# Mutating a nanobody against a Paraglaciecola CPCC domain protein

The target was the cysteine-rich CPCC domain-containing protein from Paraglaciecola: MSEISGEPATLFACPCCHYRTLTSQGAYEICTVCFWEDDGASEPDDNSSPNHMSVAQGQINFAKFGACDRDMLNHVDPEGKHKYLRASH

The starting nanobody, numbered sequentially along its chain, was: QVQLQESGGGLVQPGGSLRLSCAASGFTFSTAFMRWYRQAPGEEREFVAFISDDGSTINYADSVKGRFTISRDNGKNTLYLQMNSLKPEDTAVYFCVALLFYQPSSWGQGTQVTVSS

Folding the sequences together gives this model.
Amino acid sequence: MSEISGEPATLFACPCCHYRTLTSQGAYEICTVCFWEDDGASEPDDNSSPNHMSVAQGQINFAKFGACDRDMLNHVDPEGKHKYLRASH
Amino acid sequence: QVQLQESGGGLVQPGGSLRLSCAASGFTFSTAFMRWYRQAPGEEREFVAFISDDGSTINYADSVKGRFTISRDNGKNTLYLQMNSLKPEDTAVYFCVALLFYQPSSWGQGTQVTVSS
């Protein structure tokens, strides 16, 4: 029932948007909500090569326009925020 | 089962060119976002290039911009990397990577590119 809601036992929070969209950590999985590629960067000051920015910058971008990178807006799931739980941070 | 097989690597002199291919099977290739990564001995994996599922978004690492071209042929389930003006610092194992939502990325076994005089 709650698979869409991002159950804590099966999904990990994206470091950028905090939605529980990831099936693993540090495995270069992309977040369907914000398009962050999880290369293992997790602390705000960590730089992420595939995302070309720090985690903090990705978080700022997501808050401003809904994706970690403006160029990726057309590739996020527009219903993604409704499918997953957002972890407290 | 996702399978990715890179080919086209080899030894080339500085200034030379190579074209890498990545044959994909076991998934719907046209829905995958694709990247090339590379890794030199003792180094961390380095992003090289990205292409979206429909080819509408393409990005490159600054170190290869203007020299490398990523492309895909969704009818042949194949990803390409055209590498021109090769330099010794381009020496690495090059990996084809399929990025799919709801699962960890899938990686090929890599193909060696060596740029040496």
């Amino acid at each position: 029932m709650s698979e869409i809601s991002g159950e804590p036992a099966t999904l990990f929070a994206c470091p950028c948007c905090h939605y529980r969209t990831l099936t693993s950590q540090g495995a270069y999985e992309i977040c369907t909500v914000c398009f962050w590629e999880d290369d293992g960067a997790s602390e705000p000051d960590d730089n992420s090569s595939p995302n070309h920015m720090s985690v903090a910058q990705g978080q700022i971008n997501f808050a401003k326009f809904g994706a970690c990178d403006r160029d990726m807006l057309n590739h996020v799931d527009p219903e993604g925020k409704h499918k997953y739980l957002r972890a407290s941070h | 089962q996702v399978q990715l097989q890179e080919s086209g690597g080899g030894l080339v002199q500085p200034g030379g060119s190579l074209r890498l291919s990545c044959a994909a099977s076991g998934f719907t290739f046209s829905t995958a976002f694709m990247r090339w990564y590379r890794q030199a001995p003792g180094e961390e994996r380095e992003f090289v290039a990205f292409i979206s599922d429909d080819g509408s978004t393409i990005n490159y690492a600054d170190s290869v911009k203007g020299r490398f071209t990523i492309s895909r042929d969704n009818g042949k389930n194949t990803l390409y990397l055209q590498m021109n003006s090769l330099k010794p610092e381009d020496t690495a194992v090059y990996f084809c990577v399929a990025l799919l939502f709801y699962q960890p990325s899938s990686w090929g076994q890599g193909t060696q590119v060596t740029v040496s005089s």

All structures and binding outcomes here were computed predictions, and none was tested by experiment.

## Round 1: Pro104→Ser/Ser105→Lys

In the binder's CDR3 loop, Pro104 grazed target Thr23, Ser24, Ala27 and Glu29, while Ser105 hydrogen-bonded to target Ala27 and rested against Tyr28. Once both mutations were introduced, the predicted interaction weakened sharply, and the starting design remained the baseline. No reliable pose emerged. Lost proline rigidity or lysine's bulk could have been responsible.

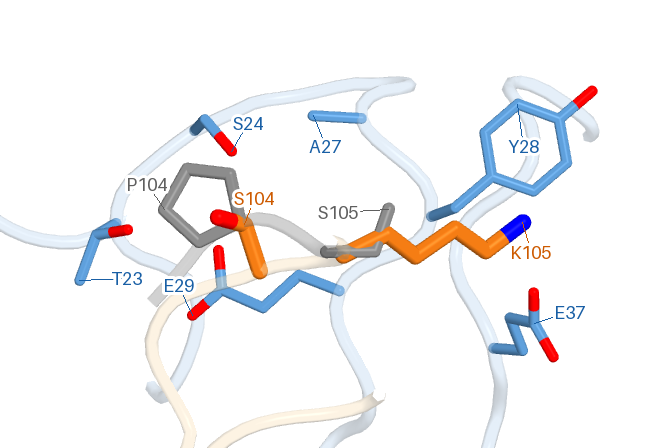
Pro104→Ser/Ser105→Lys overlaid on the earlier pose, with old side chains gray, new ones orange and target residues, including Ala27 and Tyr28, blue. Only one of the repeated predictions is pictured each time, with dashes for its possible hydrogen bonds; some don't hold up in repeat predictions, and the text doesn't count them.

## Round 2: Tyr102→His

Tyr102 in CDR3 lay against target Thr32 and Tyr84. Histidine rendered the modelled binder stickier and joined the baseline. It kept both contacts and added hydrogen bonds to Tyr84 and, through its backbone, target Glu29, although binder Phe33 lost touch with target Ile30. The smaller ring probably placed a polar group better for bonding to Tyr84.

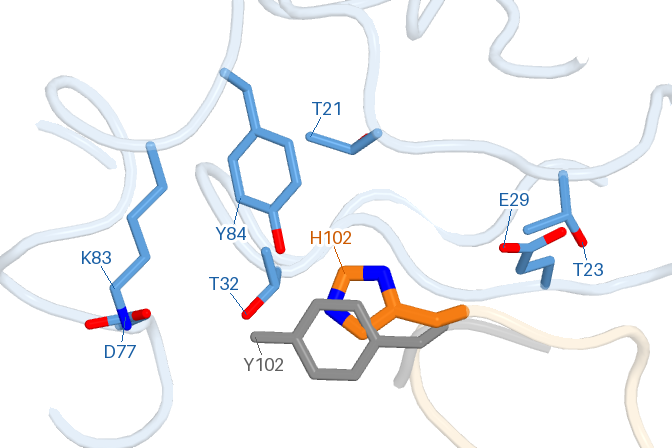
Tyr102→His beside target Glu29, Thr32 and Tyr84.

## Round 3: Arg35→Thr/Ser105→Asp

Arg35 in CDR1 formed a salt bridge with target Glu37 and bonded to the backbone of Pro50; binder Ser105 met target Ala27 and Tyr28. The pair left the predicted hold far looser than the baseline's and was dropped. No dependable pose was found. Aspartate may have been repelled by target Glu29 and Glu37, but neither mutation was tested alone.

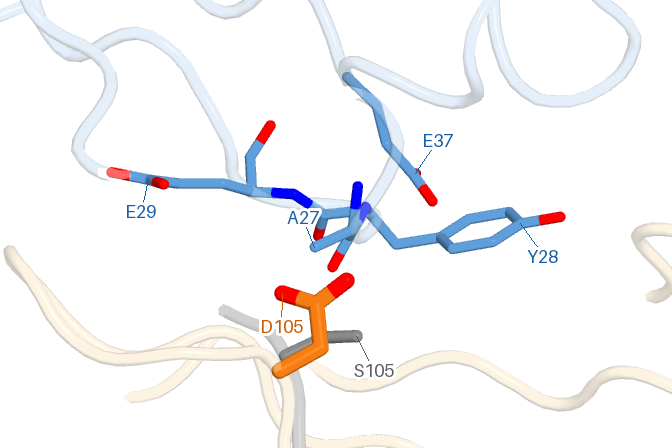
Ser105→Asp overlaid on the earlier pose near target Ala27, Tyr28, Glu29 and Glu37.

## Round 4: Phe33→Tyr/Asp54→Ser

Phe33 in CDR1 contacted target Phe35 and His75, while Asp54 in CDR2 only brushed His75. With these mutations, the computed interaction strengthened, and both were kept. Tyr33 retained the old contacts, regained target Ile30 and hydrogen-bonded to His75, against which binder Thr57 now also settled. Ser54 made no lasting contact. The new hydroxyl is a plausible cause, though the two effects were not separated.

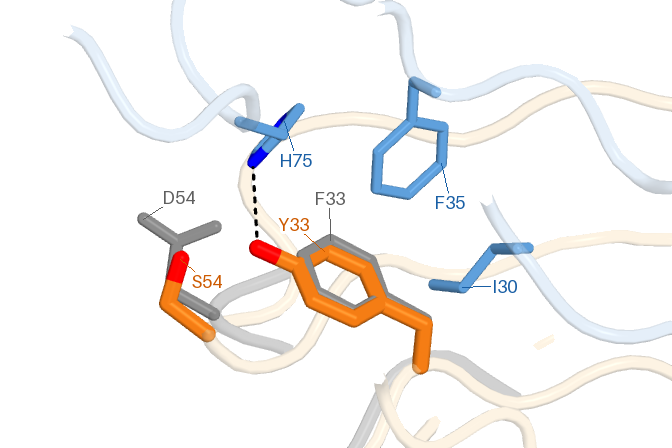
Phe33→Tyr/Asp54→Ser with target Ile30, Phe35 and His75.

## Round 5: Arg35→Asn

Binder Arg35 pressed against target Glu37 and Pro50, making its salt bridge and backbone bond. Asparagine made the binder stickier in the prediction and entered the baseline. Asn35 simply hydrogen-bonded to Glu37, while binder Phe47 gained contact with target Ser49, and binder Asn59 with target His52. The shorter side chain may have let neighbouring surfaces close up, outweighing the lost charge pair.

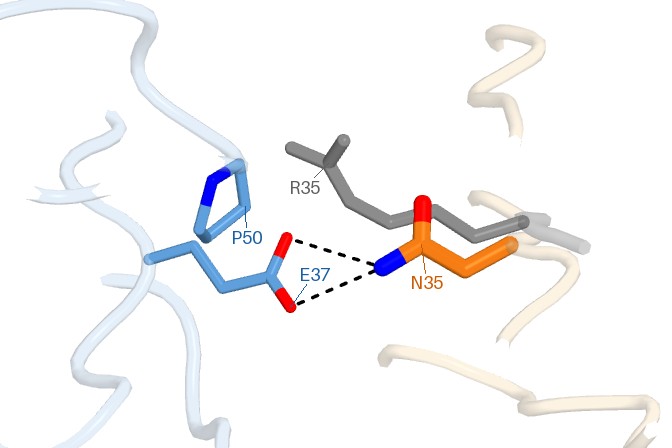
Arg35→Asn beside target Glu37 and Pro50.

## Round 6: Pro104→Leu

Binder Pro104 now rested on target Ala27. Leucine left the modelled grip much looser, so proline stayed. The variant could not be placed with confidence. Proline restricts the backbone and may have shaped CDR3 for binding, which would also fit round 1.

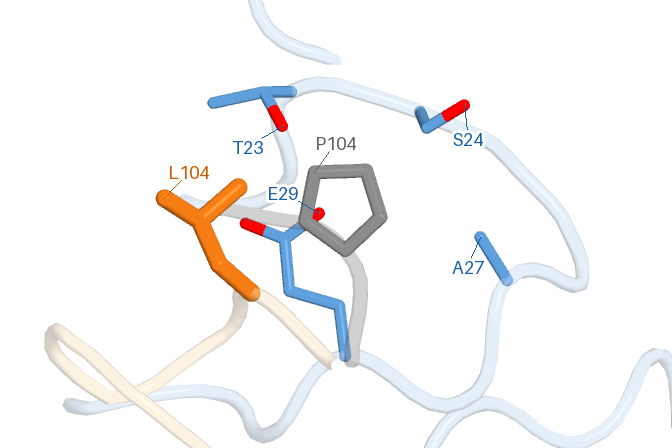
Pro104→Leu overlaid on the earlier pose near target Thr23, Ser24, Ala27 and Glu29.

## Round 7: Ser105→Gly

Binder Ser105 bonded to the backbone of target Ala27 and leaned on Tyr28. Once glycine was introduced, the predicted interaction strengthened, giving a new baseline. Gly105 made backbone-to-backbone hydrogen bonds with both Ala27 and Tyr28, though binder Arg45 lost its contact with Tyr28. Removing the side chain probably let the two backbones pair more closely.

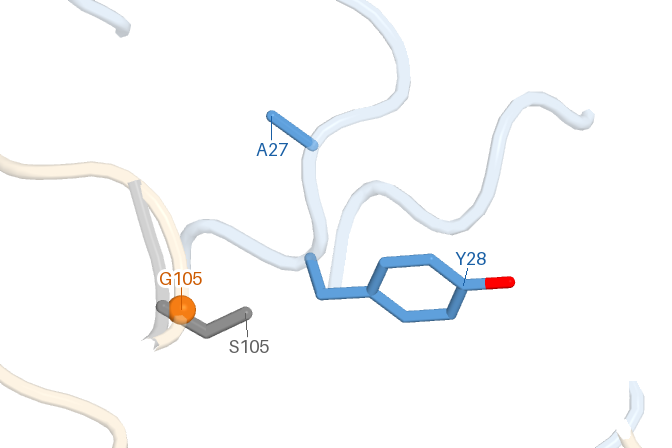
Ser105→Gly beside target Ala27 and Tyr28.

## Round 8: Tyr33→Asn/Phe101→Gln

Binder Tyr33 touched target Ile30, Phe35 and His75, and Phe101 in CDR3 covered target Ile30, Cys31, Thr32 and Phe35. The mutations rendered the modelled binder far less sticky and were discarded. There was no trustworthy pose to inspect, but two polar amides were presumably poor substitutes for rings on this largely nonpolar patch.

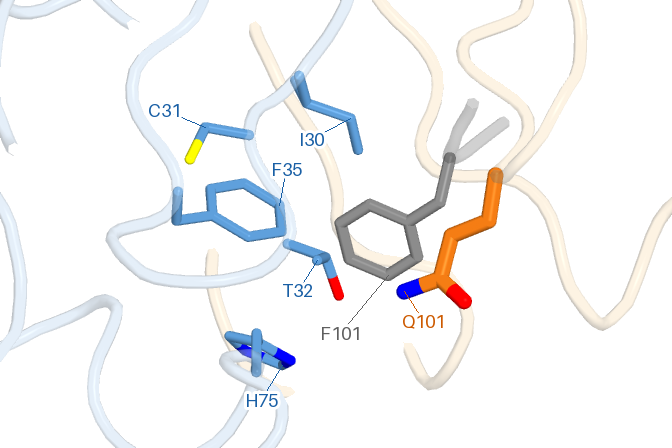
Phe101→Gln overlaid on the earlier pose near target Ile30, Cys31, Thr32 and Phe35.

## Round 9: Phe101→Gly

Binder Phe101, spanning that same patch, was now mutated alone. Glycine left the predicted hold looser, and the baseline stood. Gly101 only skimmed target Ile30, while binder Arg45 regained target Tyr28. Losing the ring's buried surface was the likely cost.

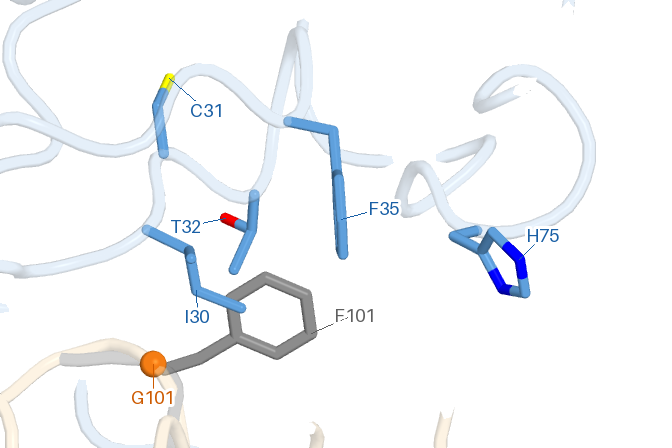
Phe101→Gly with target Ile30, Cys31, Thr32 and Phe35.

## Round 10: Phe101→Gly/His102→Tyr

Binder Phe101 covered the patch around target Ile30, and binder His102 touched target Thr32 and bonded to Tyr84. With both replaced, the computed interaction weakened greatly, and neither mutation was kept. No convincing pose remained. The drop exceeded that for Gly101 alone, supporting the preference for histidine seen in round 2.

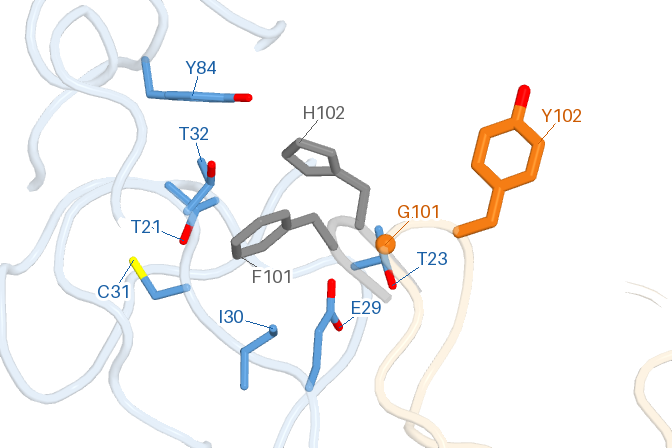
Phe101→Gly/His102→Tyr overlaid on the earlier pose near target Ile30, Thr32 and Tyr84.

## Round 11: Leu100→Asp/Gly105→Gln

In CDR3, Leu100 scarcely reached target Ile30, while Gly105 paired with the backbone of target Ala27 and Tyr28. These mutations made the binder much less sticky in the prediction and were set aside. Without a reliable pose, the cause stayed uncertain: glutamine may have crowded the backbone pairing, or aspartate may have suited the acidic target poorly.

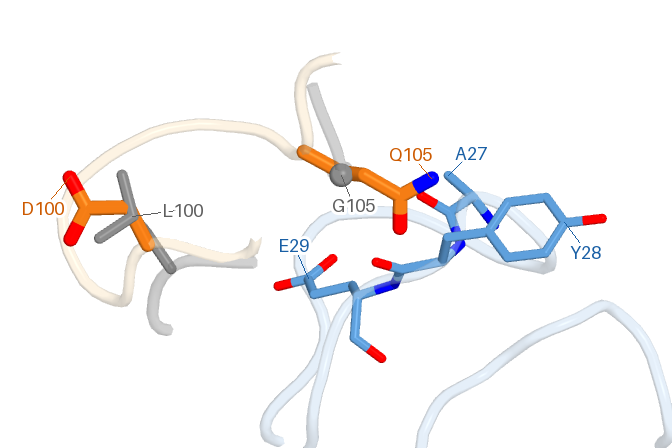
Leu100→Asp/Gly105→Gln overlaid on the earlier pose near target Ala27, Tyr28 and Glu29.

## Round 12: Phe101→Ser

Binder Phe101 lay across target Ile30, Cys31, Thr32 and Phe35. Serine loosened the expected hold, so phenylalanine was retained. Ser101 merely grazed Ile30 and Thr32; binder Tyr33 also lost Ile30, and binder His102 lost Thr32. As with glycine, a small residue apparently could not fill the ring's space.

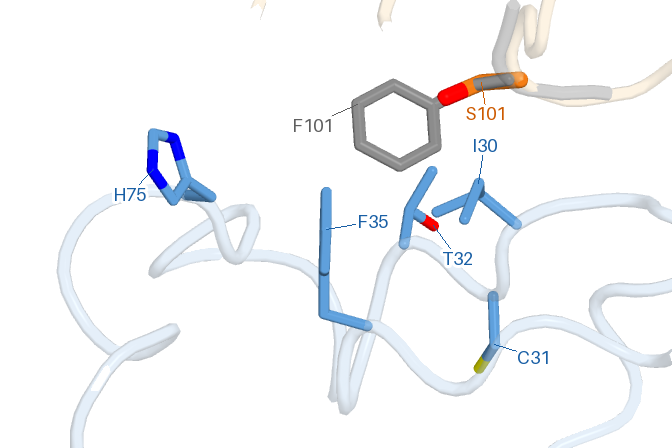
Phe101→Ser with target Ile30, Cys31, Thr32 and Phe35.

## Round 13: Phe50→Leu

Phe50 in CDR2 sat against target Phe35 and Met72. Once leucine was introduced, the predicted interaction weakened markedly, leaving the baseline unchanged. Leu50 lost both partners and only brushed target Glu37 and Pro50. Despite gains elsewhere, binder Phe47 lost target His52, and binder Thr57 lost its bond to target His75. A flat ring seemed to matter beyond hydrophobicity alone.

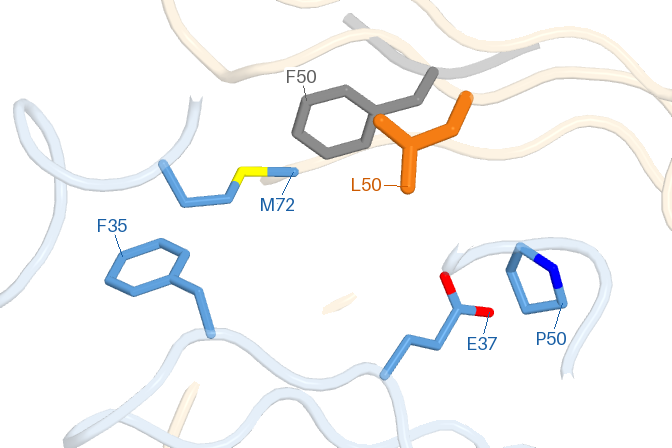
Phe50→Leu among target Phe35, Glu37, Pro50 and Met72.

## Round 14: Asn35→Arg

Binder Asn35 hydrogen-bonded to target Glu37. Restoring arginine rendered the modelled binder less sticky, so asparagine stayed. The salt bridge and the bond to target Pro50 returned, and binder Tyr37 and Phe47 gained contacts. These gains do not explain the result, which nevertheless agreed with round 5. Confining and desolvating arginine may have cost more than its bonds repaid.

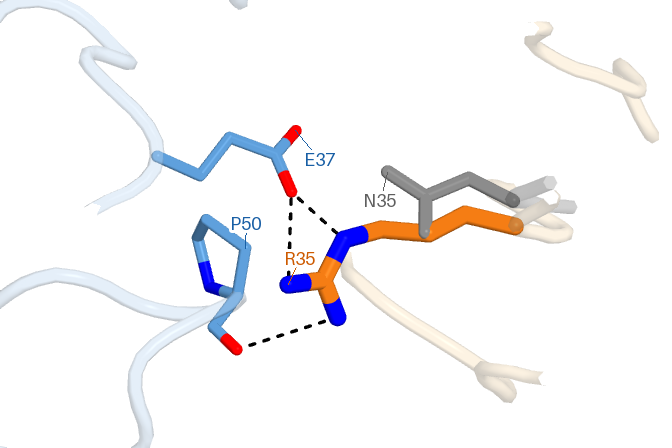
Asn35→Arg beside target Glu37 and Pro50.

## Round 15: Phe50→Tyr

Binder Phe50 bridged target Phe35 and Met72. Tyrosine left the computed hold far looser and was not adopted. Tyr50 kept Met72 but lost Phe35, and binder Phe47 again parted from target His52. Together with leucine's result, this suggested a site closely fitted to phenylalanine, with little tolerance for a hydroxyl.

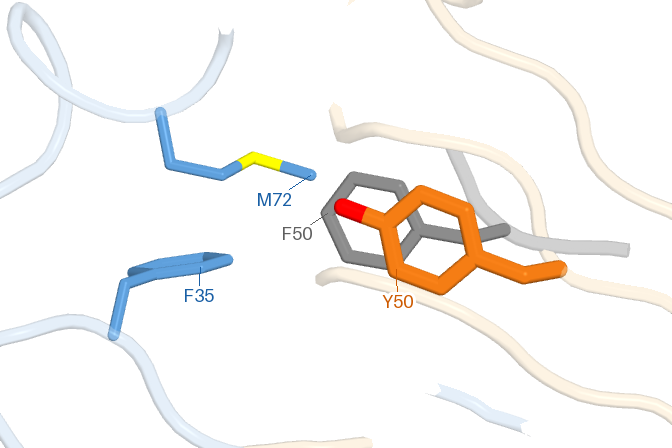
Phe50→Tyr beside target Phe35 and Met72.

## Round 16: Ser52→Tyr

Ser52 in CDR2 made only glancing contact with target His75. With tyrosine there, the predicted interaction weakened substantially, and serine was kept. Tyr52 lay against His75, but binder Phe47 lost target His52. The larger ring may have gained its local contact by shifting the binder elsewhere.

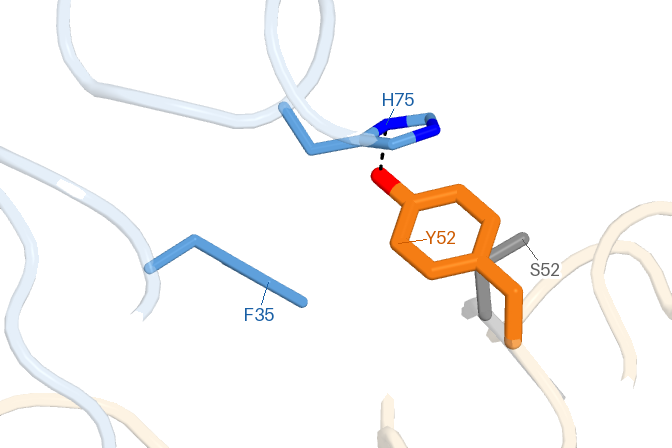
Ser52→Tyr near target Phe35 and His75.

## The resulting design

The best design came from round 7 and carried Phe33→Tyr/Arg35→Asn/Asp54→Ser/Tyr102→His/Ser105→Gly. It was predicted to bind far better than the starting nanobody, with a confidently modelled interface.

Its sequence was: QVQLQESGGGLVQPGGSLRLSCAASGFTFSTAYMNWYRQAPGEEREFVAFISDSGSTINYADSVKGRFTISRDNGKNTLYLQMNSLKPEDTAVYFCVALLFHQPGSWGQGTQVTVSS

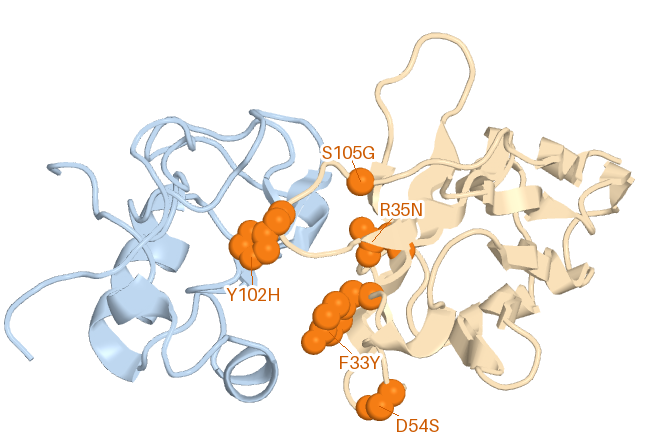
The whole final complex, with the target pale blue, the binder pale orange and side chains that differ from the start as orange spheres.

## What this target wants from a binder

The predictions favor aromatic cover for target Ile30, Phe35 and Met72, supplied by binder Phe50, Phe101 and Tyr33, although tyrosine's advantage was seen only alongside Ser54. Around these rings they favor compact hydrogen-bonding side chains: Asn35 for target Glu37 and His102 for target Tyr84. In CDR3, they favor rigid Pro104 followed by Gly105, which pairs with the backbone of target Ala27 and Tyr28.

Binder Tyr37, Leu99 and Trp107 also surrounded target Tyr28, while Phe47, Thr57 and Gln103 met target His52, His75 and Glu29, respectively. None of these was mutated, so their preferences remain untested.

The predictions argue against small residues at binder position 101, leucine or tyrosine at 50, tyrosine at 52, arginine at 35 and replacing Pro104. Larger side chains at 105 are also suspect, though they were tried only in paired mutations. An added contact, even a salt bridge, did not by itself guarantee tighter predicted binding.